Scientist: The target is a nuclear transport factor 2 family protein from Lactococcus, and the binder is a nanobody.

Target sequence: MKLPKHIEQLLAAQANFDSKAYAANFAETAVVTDEGETYRGPAEIETWNRMTNANYHTVYKPVNFDEEKNVLTVEVSGTFPGSPIVLHQHYIFDAAGKIIKWEVL

Starting design: QVQLQESGGGSVQAGGSLRLSCVASGSTRMIIRMDWYRQAPGKQRELVAGINFADRPTYGDFVKGRFTISRDNAKNTVYLQMDSLKPEDTAVYYCAAKQYLSLISSVYYWGHGTQVTVSS

A model of the two together, with the target as the first chain:
């Protein structure tokens, strides 16, 4: 599966539960939207990823990437109720290829 | 389940200050946001202030710098410092908390409220 550079790096960081490396894939102006909450900029995104890692121990298994829509289909497992679950993660990139928007559809 | 207990309400003269506290207990893991709302008689409940777990606050427009929200993560407690109080701030103040249940679901919990009365 061929992935955009910063999605590939994001998944590698997540596999190591490395929230600093995870957040480094996001632009300074990036926004993560999750469960109706927004996390603005790499510092908040790092804190959000660290909290979910600590509580859910989330492991991502990429299933498919839709290049037209920039949607990654991922199987997510962890210690949360209902694991495993399939998510559709939507990405928007800046001109440098950094992530400026991340959301679950 | 999460239980929320407000305290610090009471009566104060206009221009005075109060500090509200809300303690979350029970299954408090993954509380991602705590809020203060208020409801005056005959009015709809309105957001006063909220704070996420990354400590970024938000405020209702009517606050205009008079109130400050903060939290103590180690104690599962959120505070509302209310300064320069006006009679129109008279209301029941409710604590609310948003908790992630899973990656795709969350729930809101509400406290019972604490009365704030500001006399002219």
């Amino acid at each position: 599966m061929k992935l955009p550079k910063h999605i590939e790096q994001l998944l590698a960081a997540q596999a190591n539960f490395d929230s600093k490396a995870y957040a480094a894939n996001f632009a300074e102006t990036a926004v993560v939207t999750d469960e109706g909450e927004t996390y603005r900029g790499p510092a908040e995104i790092e804190t959000w990823n660290r909290m979910t890692n600590a509580n859910y121990h989330t492991v991502y298994k990429p299933v498919n990437f839709d290049e037209e829509k920039n949607v990654l289909t991922v199987e997510v497992s962890g210690t949360f109720p209902g694991s495993p679950i399939v998510l559709h993660q939507h990405y928007i990139f800046d001109a440098a290829g950094k992530i400026i928007k991340w959301e679950v559809l | 389940q999460v239980q929320l207990q407000e305290s610090g309400g009471g009566s104060v003269q206009a221009g005075g200050s109060l500090r509200l506290s809300c303690v979350a207990s029970g299954s408090t893991r993954m509380i991602i946001r705590m809020d203060w709302y208020r409801q005056a008689p005959g009015k709809q409940r309105e957001l006063v202030a909220g704070i996420n777990f990354a400590d970024r606050p938000t405020y209702g427009d009517f606050v205009k710098g008079r109130f400050t929200i903060s939290r103590d993560n180690a104690k599962n407690t959120v505070y509302l410092q209310m300064d320069s109080l006006k009679p129109e701030d008279t209301a029941v103040y409710y604590c609310a908390a948003k908790q992630y249940l899973s990656l795709i679901s969350s729930v809101y919990y509400w406290g019972h409220g604490t009365q704030v009365t500001v006399s002219s």

How does the binder sit?

Colleague: Every structure and binding effect here is computed, not measured. Numbering runs sequentially along each chain, with no antibody scheme. The binder's Met30 in CDR1 and Phe53 in CDR2 lie against a target helix, around Met51. The binder's Arg33 and Lys98 form salt bridges with target Glu37, and its Arg56 forms one with target Glu44. In CDR3, Leu103 rests among the target's Val76, Phe80, Ile85 and Leu87. Each step edits the best design so far, which we call the template.

Scientist: The first step is M30F/Y100R. Is it predicted to bind less well than the starting design?

Colleague: No, better binding is predicted, and this becomes the template. Phe30 keeps methionine's contacts with the target's Met51, Asn55 and Tyr56, and adds Thr52. In CDR3, Tyr100 hydrogen-bonds to target Asp34 and Tyr39, whereas Arg100 forms a salt bridge with Asp34 and reaches target Tyr56. Broader packing and a complementary charge could both help, but their shares cannot be separated.

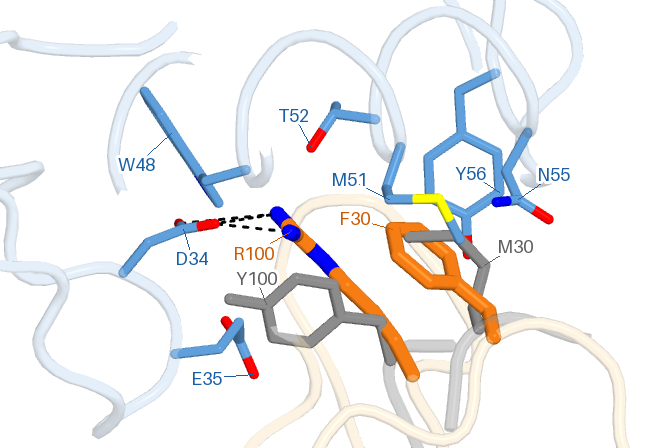
M30F/Y100R near target Asp34, Met51 and Tyr56, with old side chains gray, new ones orange and target residues blue. Here and below, any dashes link polar atoms that lie close in one sampled model; the text goes by what most predictions agree on, which may be fewer bonds.

Scientist: Up, down or flat: predicted binding after L103R/I104V?

Colleague: Far down. The template's Leu103 sits against target Val76, Phe80 and Leu87, and its Ile104 against Ile85. The variant has no reliable docked structure. Putting a charge in that greasy patch is the likelier problem, though valine also shortens the neighbouring side chain.

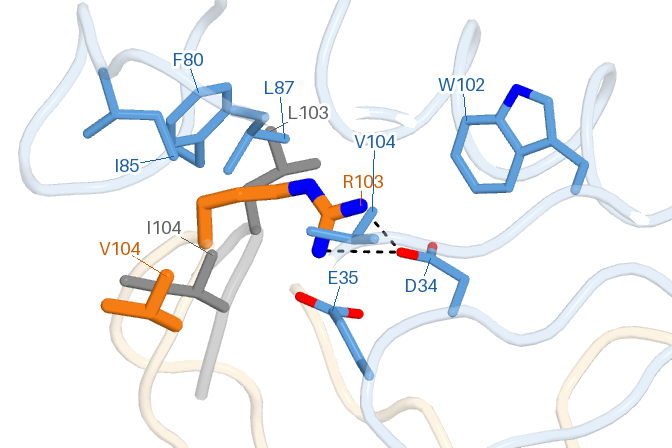
L103R/I104V with target Phe80, Ile85 and Leu87.

Scientist: Is F53G/L103K expected to keep, gain or lose binding?

Colleague: It is expected to lose a great deal, and again cannot be placed with confidence. Glycine removes the ring that lies against the target's Tyr39, Trp48 and Met51, while lysine brings a charge to leucine's hydrophobic site. Either could be enough.

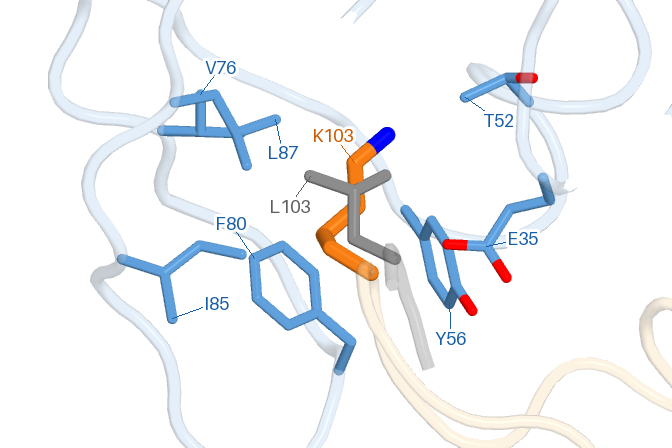
L103K with target Val76, Phe80 and Leu87.

Scientist: Does I32V/S102A bind more tightly or more loosely in the prediction?

Colleague: Neither; it is predicted to bind about as well, so the template stays. In CDR1, Ile32 leans on target Glu37, which the shorter valine only grazes. In CDR3, Ser102 skims target Tyr56, Phe80 and Pro81, while Ala102 hydrogen-bonds to Tyr56 through its backbone. These modest trims seem tolerated, at least together.

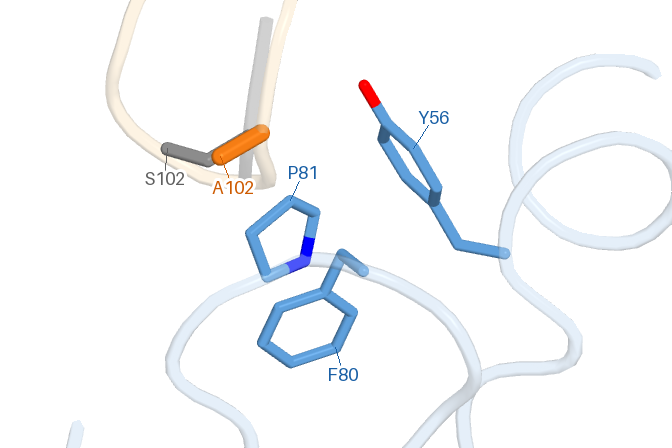
S102A beside target Tyr56, Phe80 and Pro81.

Scientist: Is modelled binding diminished by R29S/T58E?

Colleague: No, it is enhanced, and both edits enter the template. In CDR1, Arg29 hydrogen-bonds to target Asn55, which serine hardly reaches. The binder's position 58, in CDR2, makes no lasting target contact as threonine or glutamate. The contacts do not explain the gain.

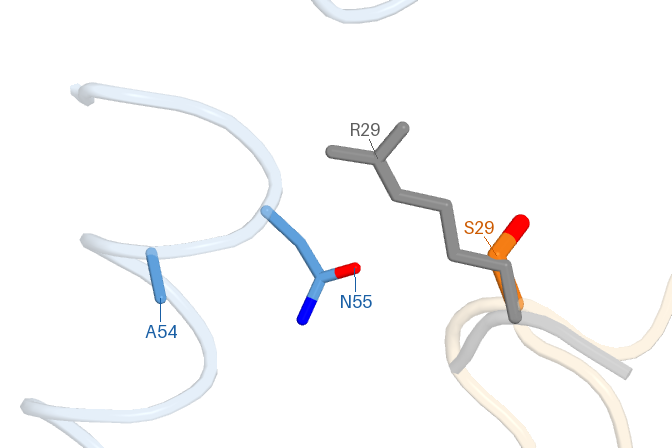
R29S near the target's Ala54 and Asn55.

Scientist: Does F30N/E58T tend to improve or spoil predicted binding?

Colleague: It tends to spoil it badly. Asn30 hydrogen-bonds to target Asn55 but gives up phenylalanine's packing on Met51, Thr52 and Tyr56. The binder's residue 58 still makes no steady contact. Lost packing is the natural suspect, although this pair alone cannot establish it.

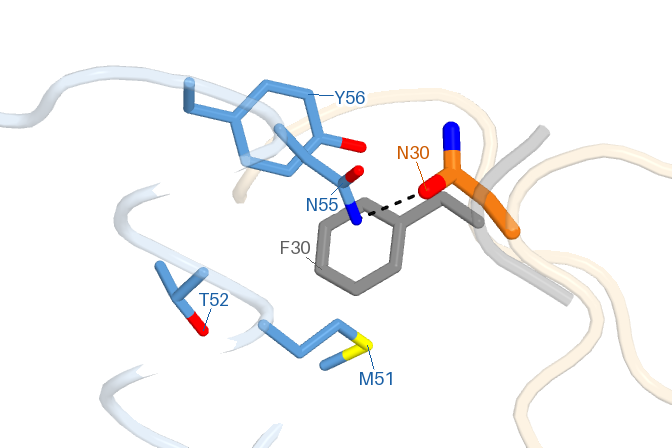
F30N with target Met51, Thr52, Asn55 and Tyr56.

Scientist: Is R56V/S106R expected to bind less well than the template?

Colleague: Yes, much weaker binding is predicted, with no trustworthy arrangement of the complex. Valine cannot reproduce the salt bridge from binder Arg56 to target Glu44. In CDR3, Ser106 hydrogen-bonds to target Glu35, and arginine may be too bulky there despite its attractive charge.

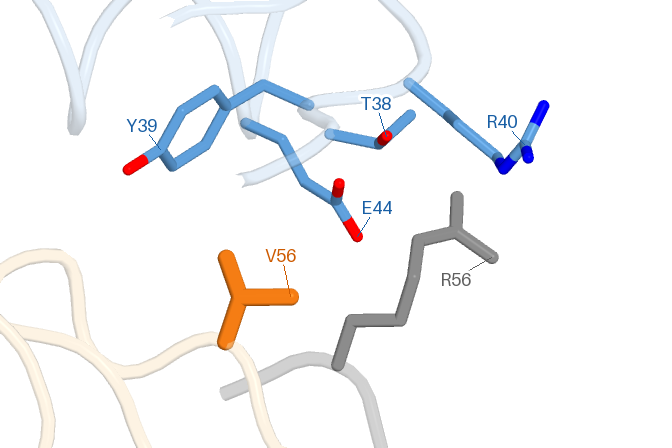
R56V near target Thr38, Arg40 and Glu44.

Scientist: S102D/I104D: is the prediction up, down or flat?

Colleague: Sharply down. Asp102 keeps serine's backbone bond to target Tyr56 and now meets Phe80, while Asp104 touches target Ile85 as isoleucine does. The contacts largely survive, but their chemistry changes: carboxylates probably pay to shed water beside hydrophobic residues, on an already acidic face. The binder's Ser106 also loses its backbone bond to target Glu35.

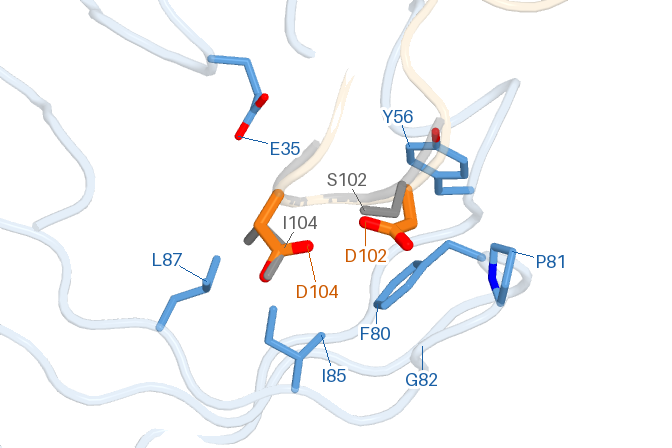
S102D/I104D with target Glu35, Tyr56, Phe80 and Ile85.

Scientist: Is F30R predicted to keep, gain or lose binding?

Colleague: It is expected to lose heavily. Arg30 still reaches target Asn55 and Tyr56, but not Met51 or Thr52, and the binder's Leu103 shifts off target Leu87. This single edit suggests that a long, charged side chain is a poor substitute for a broad, nonpolar ring here.

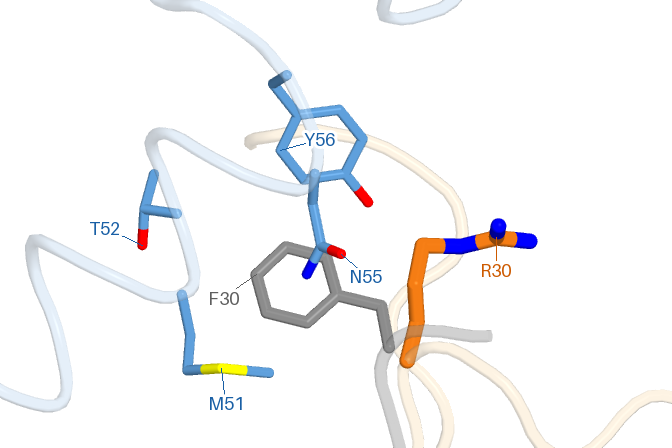
F30R against target Met51, Thr52, Asn55 and Tyr56.

Scientist: Is S29R/F30M modelled as binding more tightly or more loosely than the template?

Colleague: More loosely, according to the prediction. Both edits restore starting residues. Arg29 regains hydrogen bonding to target Asn55, but Met30 packs against Asn55 alone, without the ring's reach to Met51, Thr52 and Tyr56. Polar bonds at this edge apparently do not make up for that coverage.

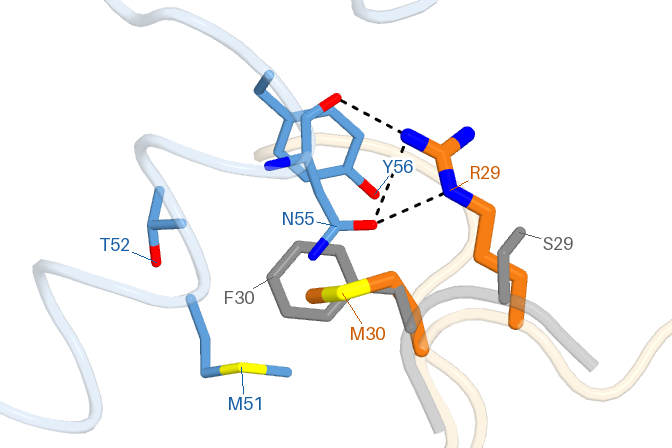
S29R/F30M beside target Met51, Asn55 and Tyr56.

Scientist: Is predicted binding diminished in L103Q/S106K?

Colleague: Yes, greatly, and no dependable binding geometry emerges. Glutamine is neutral but polar, so it plausibly suits target Val76, Phe80 and Leu87 less than leucine does. Lysine replaces the compact serine bonded to target Glu35. Either edit may be responsible.

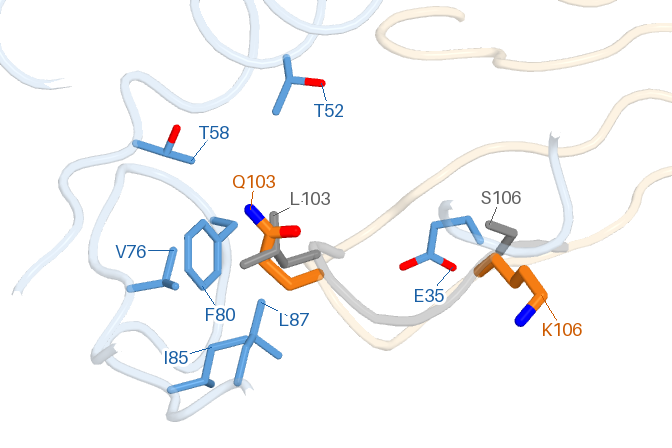
L103Q/S106K with target Glu35, Val76, Phe80 and Leu87.

Scientist: Does I32F/A54R improve or spoil binding in the models?

Colleague: It spoils predicted binding severely. Phe32 contacts target Met51 instead of isoleucine's partner, Glu37. In CDR2, Arg54 touches target Glu44 and Thr47 as alanine does, without forming a salt bridge. The binder's Lys98 also loses its bridge to Glu37, so the added bulk may disturb the wider fit.

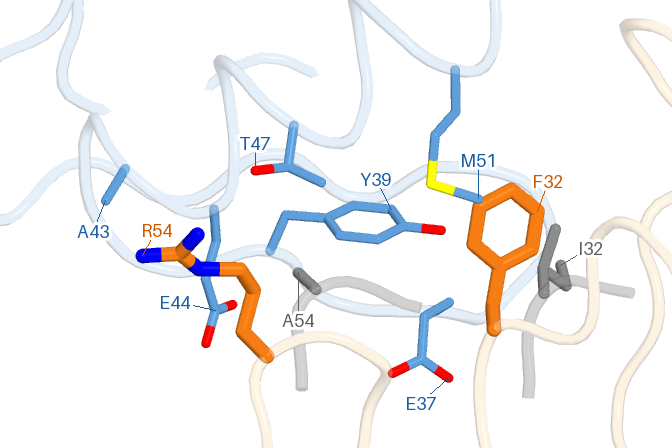
I32F/A54R with target Glu37, Glu44, Thr47 and Met51.

Scientist: Is weaker binding predicted for S105Q?

Colleague: No, comparable binding is expected, and the template keeps serine. This CDR3 residue hydrogen-bonds to target Glu35 through its backbone, which glutamine does equally well. That probably explains why the swap matters little.

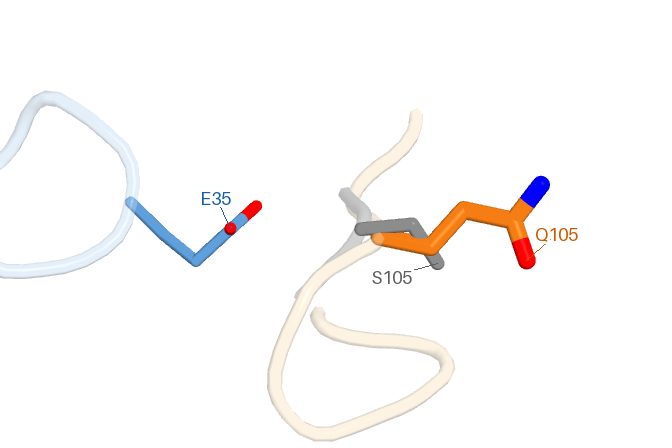
S105Q next to target Glu35.

Scientist: Up, down or flat for K98H/S105R?

Colleague: Predicted binding is far down. Lys98 forms a salt bridge with target Glu37 and bonds to the backbone of Glu35. Histidine, shorter and mostly neutral, manages only a hydrogen bond to Glu37. Arg105 loses serine's backbone bond to Glu35, as does the binder's Ser106. The grip on this acidic stretch seems to loosen, through either edit or both.

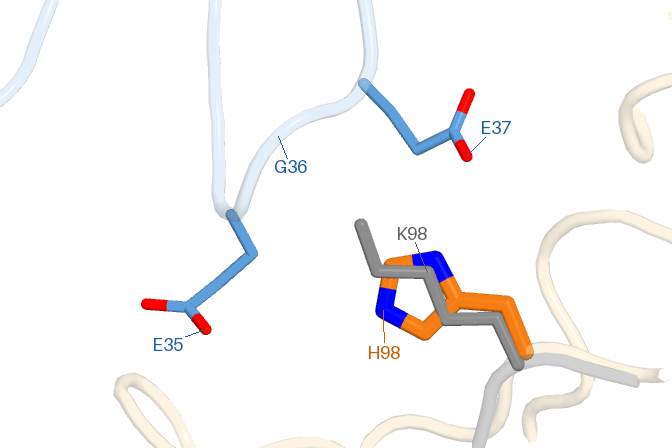
K98H near target Glu35, Gly36 and Glu37.

Scientist: Is F30N on its own expected to keep, gain or lose binding?

Colleague: It is predicted to lose a lot. Asparagine again trades packing on target Met51, Thr52 and Tyr56 for a hydrogen bond to Asn55, and the binder's Leu103 leaves target Leu87. So F30N is enough for a large computed drop without E58T.

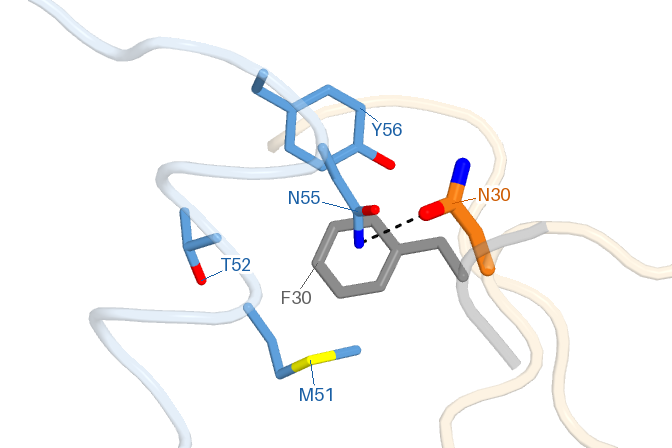
F30N alone, with target Met51, Thr52, Asn55 and Tyr56.

Scientist: Is F53M predicted to bind more tightly or more loosely?

Colleague: Much more tightly, the prediction says, and it becomes the template. Met53 packs against the same target residues as phenylalanine: Tyr39, Trp48 and Met51. The contacts alone therefore do not explain the gain. A flexible hydrophobic chain may settle among them better than a rigid ring.

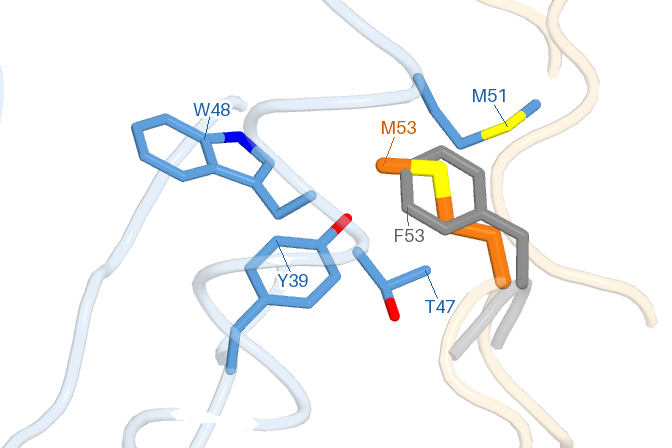
F53M among target Tyr39, Trp48 and Met51.

Scientist: Is computed binding diminished by S102N/I104P?

Colleague: Yes, steeply. Asn102 touches target Pro81 but lacks serine's backbone bond to Tyr56. Pro104 leaves target Ile85 and only brushes Glu35, while the binder's Leu103 loses target Val76. Proline restricts the backbone and may reshape CDR3, though asparagine could contribute.

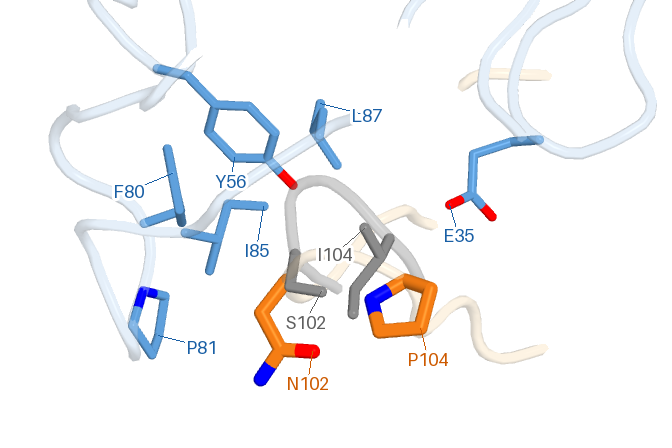
S102N/I104P with target Tyr56, Pro81 and Ile85.

Scientist: Does A54Q/S105H tend to improve or spoil modelled binding?

Colleague: It is predicted to spoil it considerably. Gln54 keeps alanine's contacts with target Glu44 and Thr47, adding Tyr39 and a bond to Glu44's backbone. However, the binder's Met53 loses target Trp48, and its Leu103 loses target Leu87. His105, like this template's serine, has little contact with target Glu35. Crowding at position 54 would fit both this result and the arginine variant, but neither isolates it.

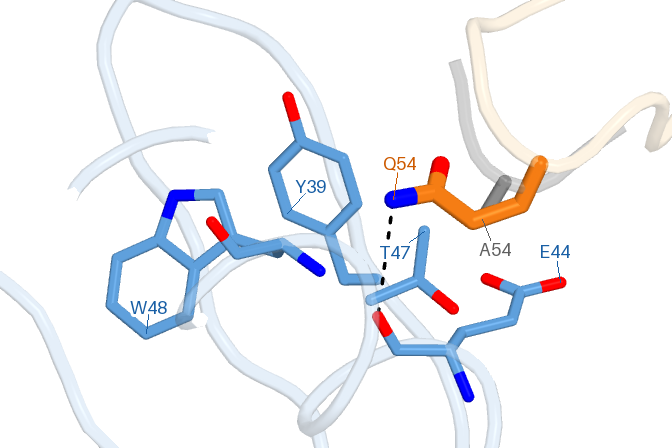
A54Q with target Tyr39, Glu44, Thr47 and Trp48.

Scientist: Which design is best overall?

Colleague: The template carrying R29S/M30F/F53M/T58E/Y100R. It is predicted to bind far better than the starting design, with a confidently modelled interface.

Final design: QVQLQESGGGSVQAGGSLRLSCVASGSTSFIIRMDWYRQAPGKQRELVAGINMADRPEYGDFVKGRFTISRDNAKNTVYLQMDSLKPEDTAVYYCAAKQRLSLISSVYYWGHGTQVTVSS

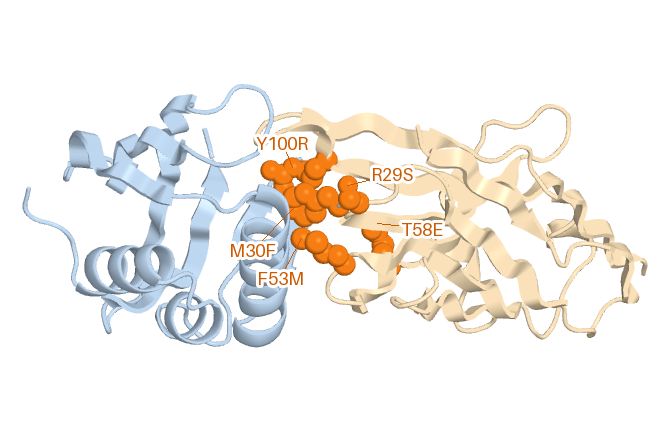
The final complex, with the target pale blue, the binder pale orange and side chains that differ from the start as orange spheres.

Scientist: What does this target want from a binder?

Colleague: The predictions favor well-fitted hydrophobic side chains beside specific charge pairs. Single edits give the clearest evidence: phenylalanine at binder position 30, covering target Met51, Thr52, Asn55 and Tyr56, and methionine at binder position 53, against target Tyr39, Trp48 and Met51. Paired edits support keeping the binder's Leu103 and Ile104 on the patch formed by target Val76, Phe80, Ile85 and Leu87.

For the acidic residues, the favored design pairs binder Arg100 with target Asp34, binder Arg33 and Lys98 with target Glu37, and binder Arg56 with target Glu44. Its Ser106 hydrogen-bonds to target Glu35. Small residues appear to suit binder positions 54, 102 and 106, while 105 tolerates glutamine.

The predictions argue against asparagine or arginine at binder position 30 and, less directly, against polar or charged residues at 103, aspartate or proline at 104, and extra bulk at 32 or 54. Positive charge is no general remedy for this acidic face: it seems to pay only where it reaches a carboxylate without upsetting the surrounding packing.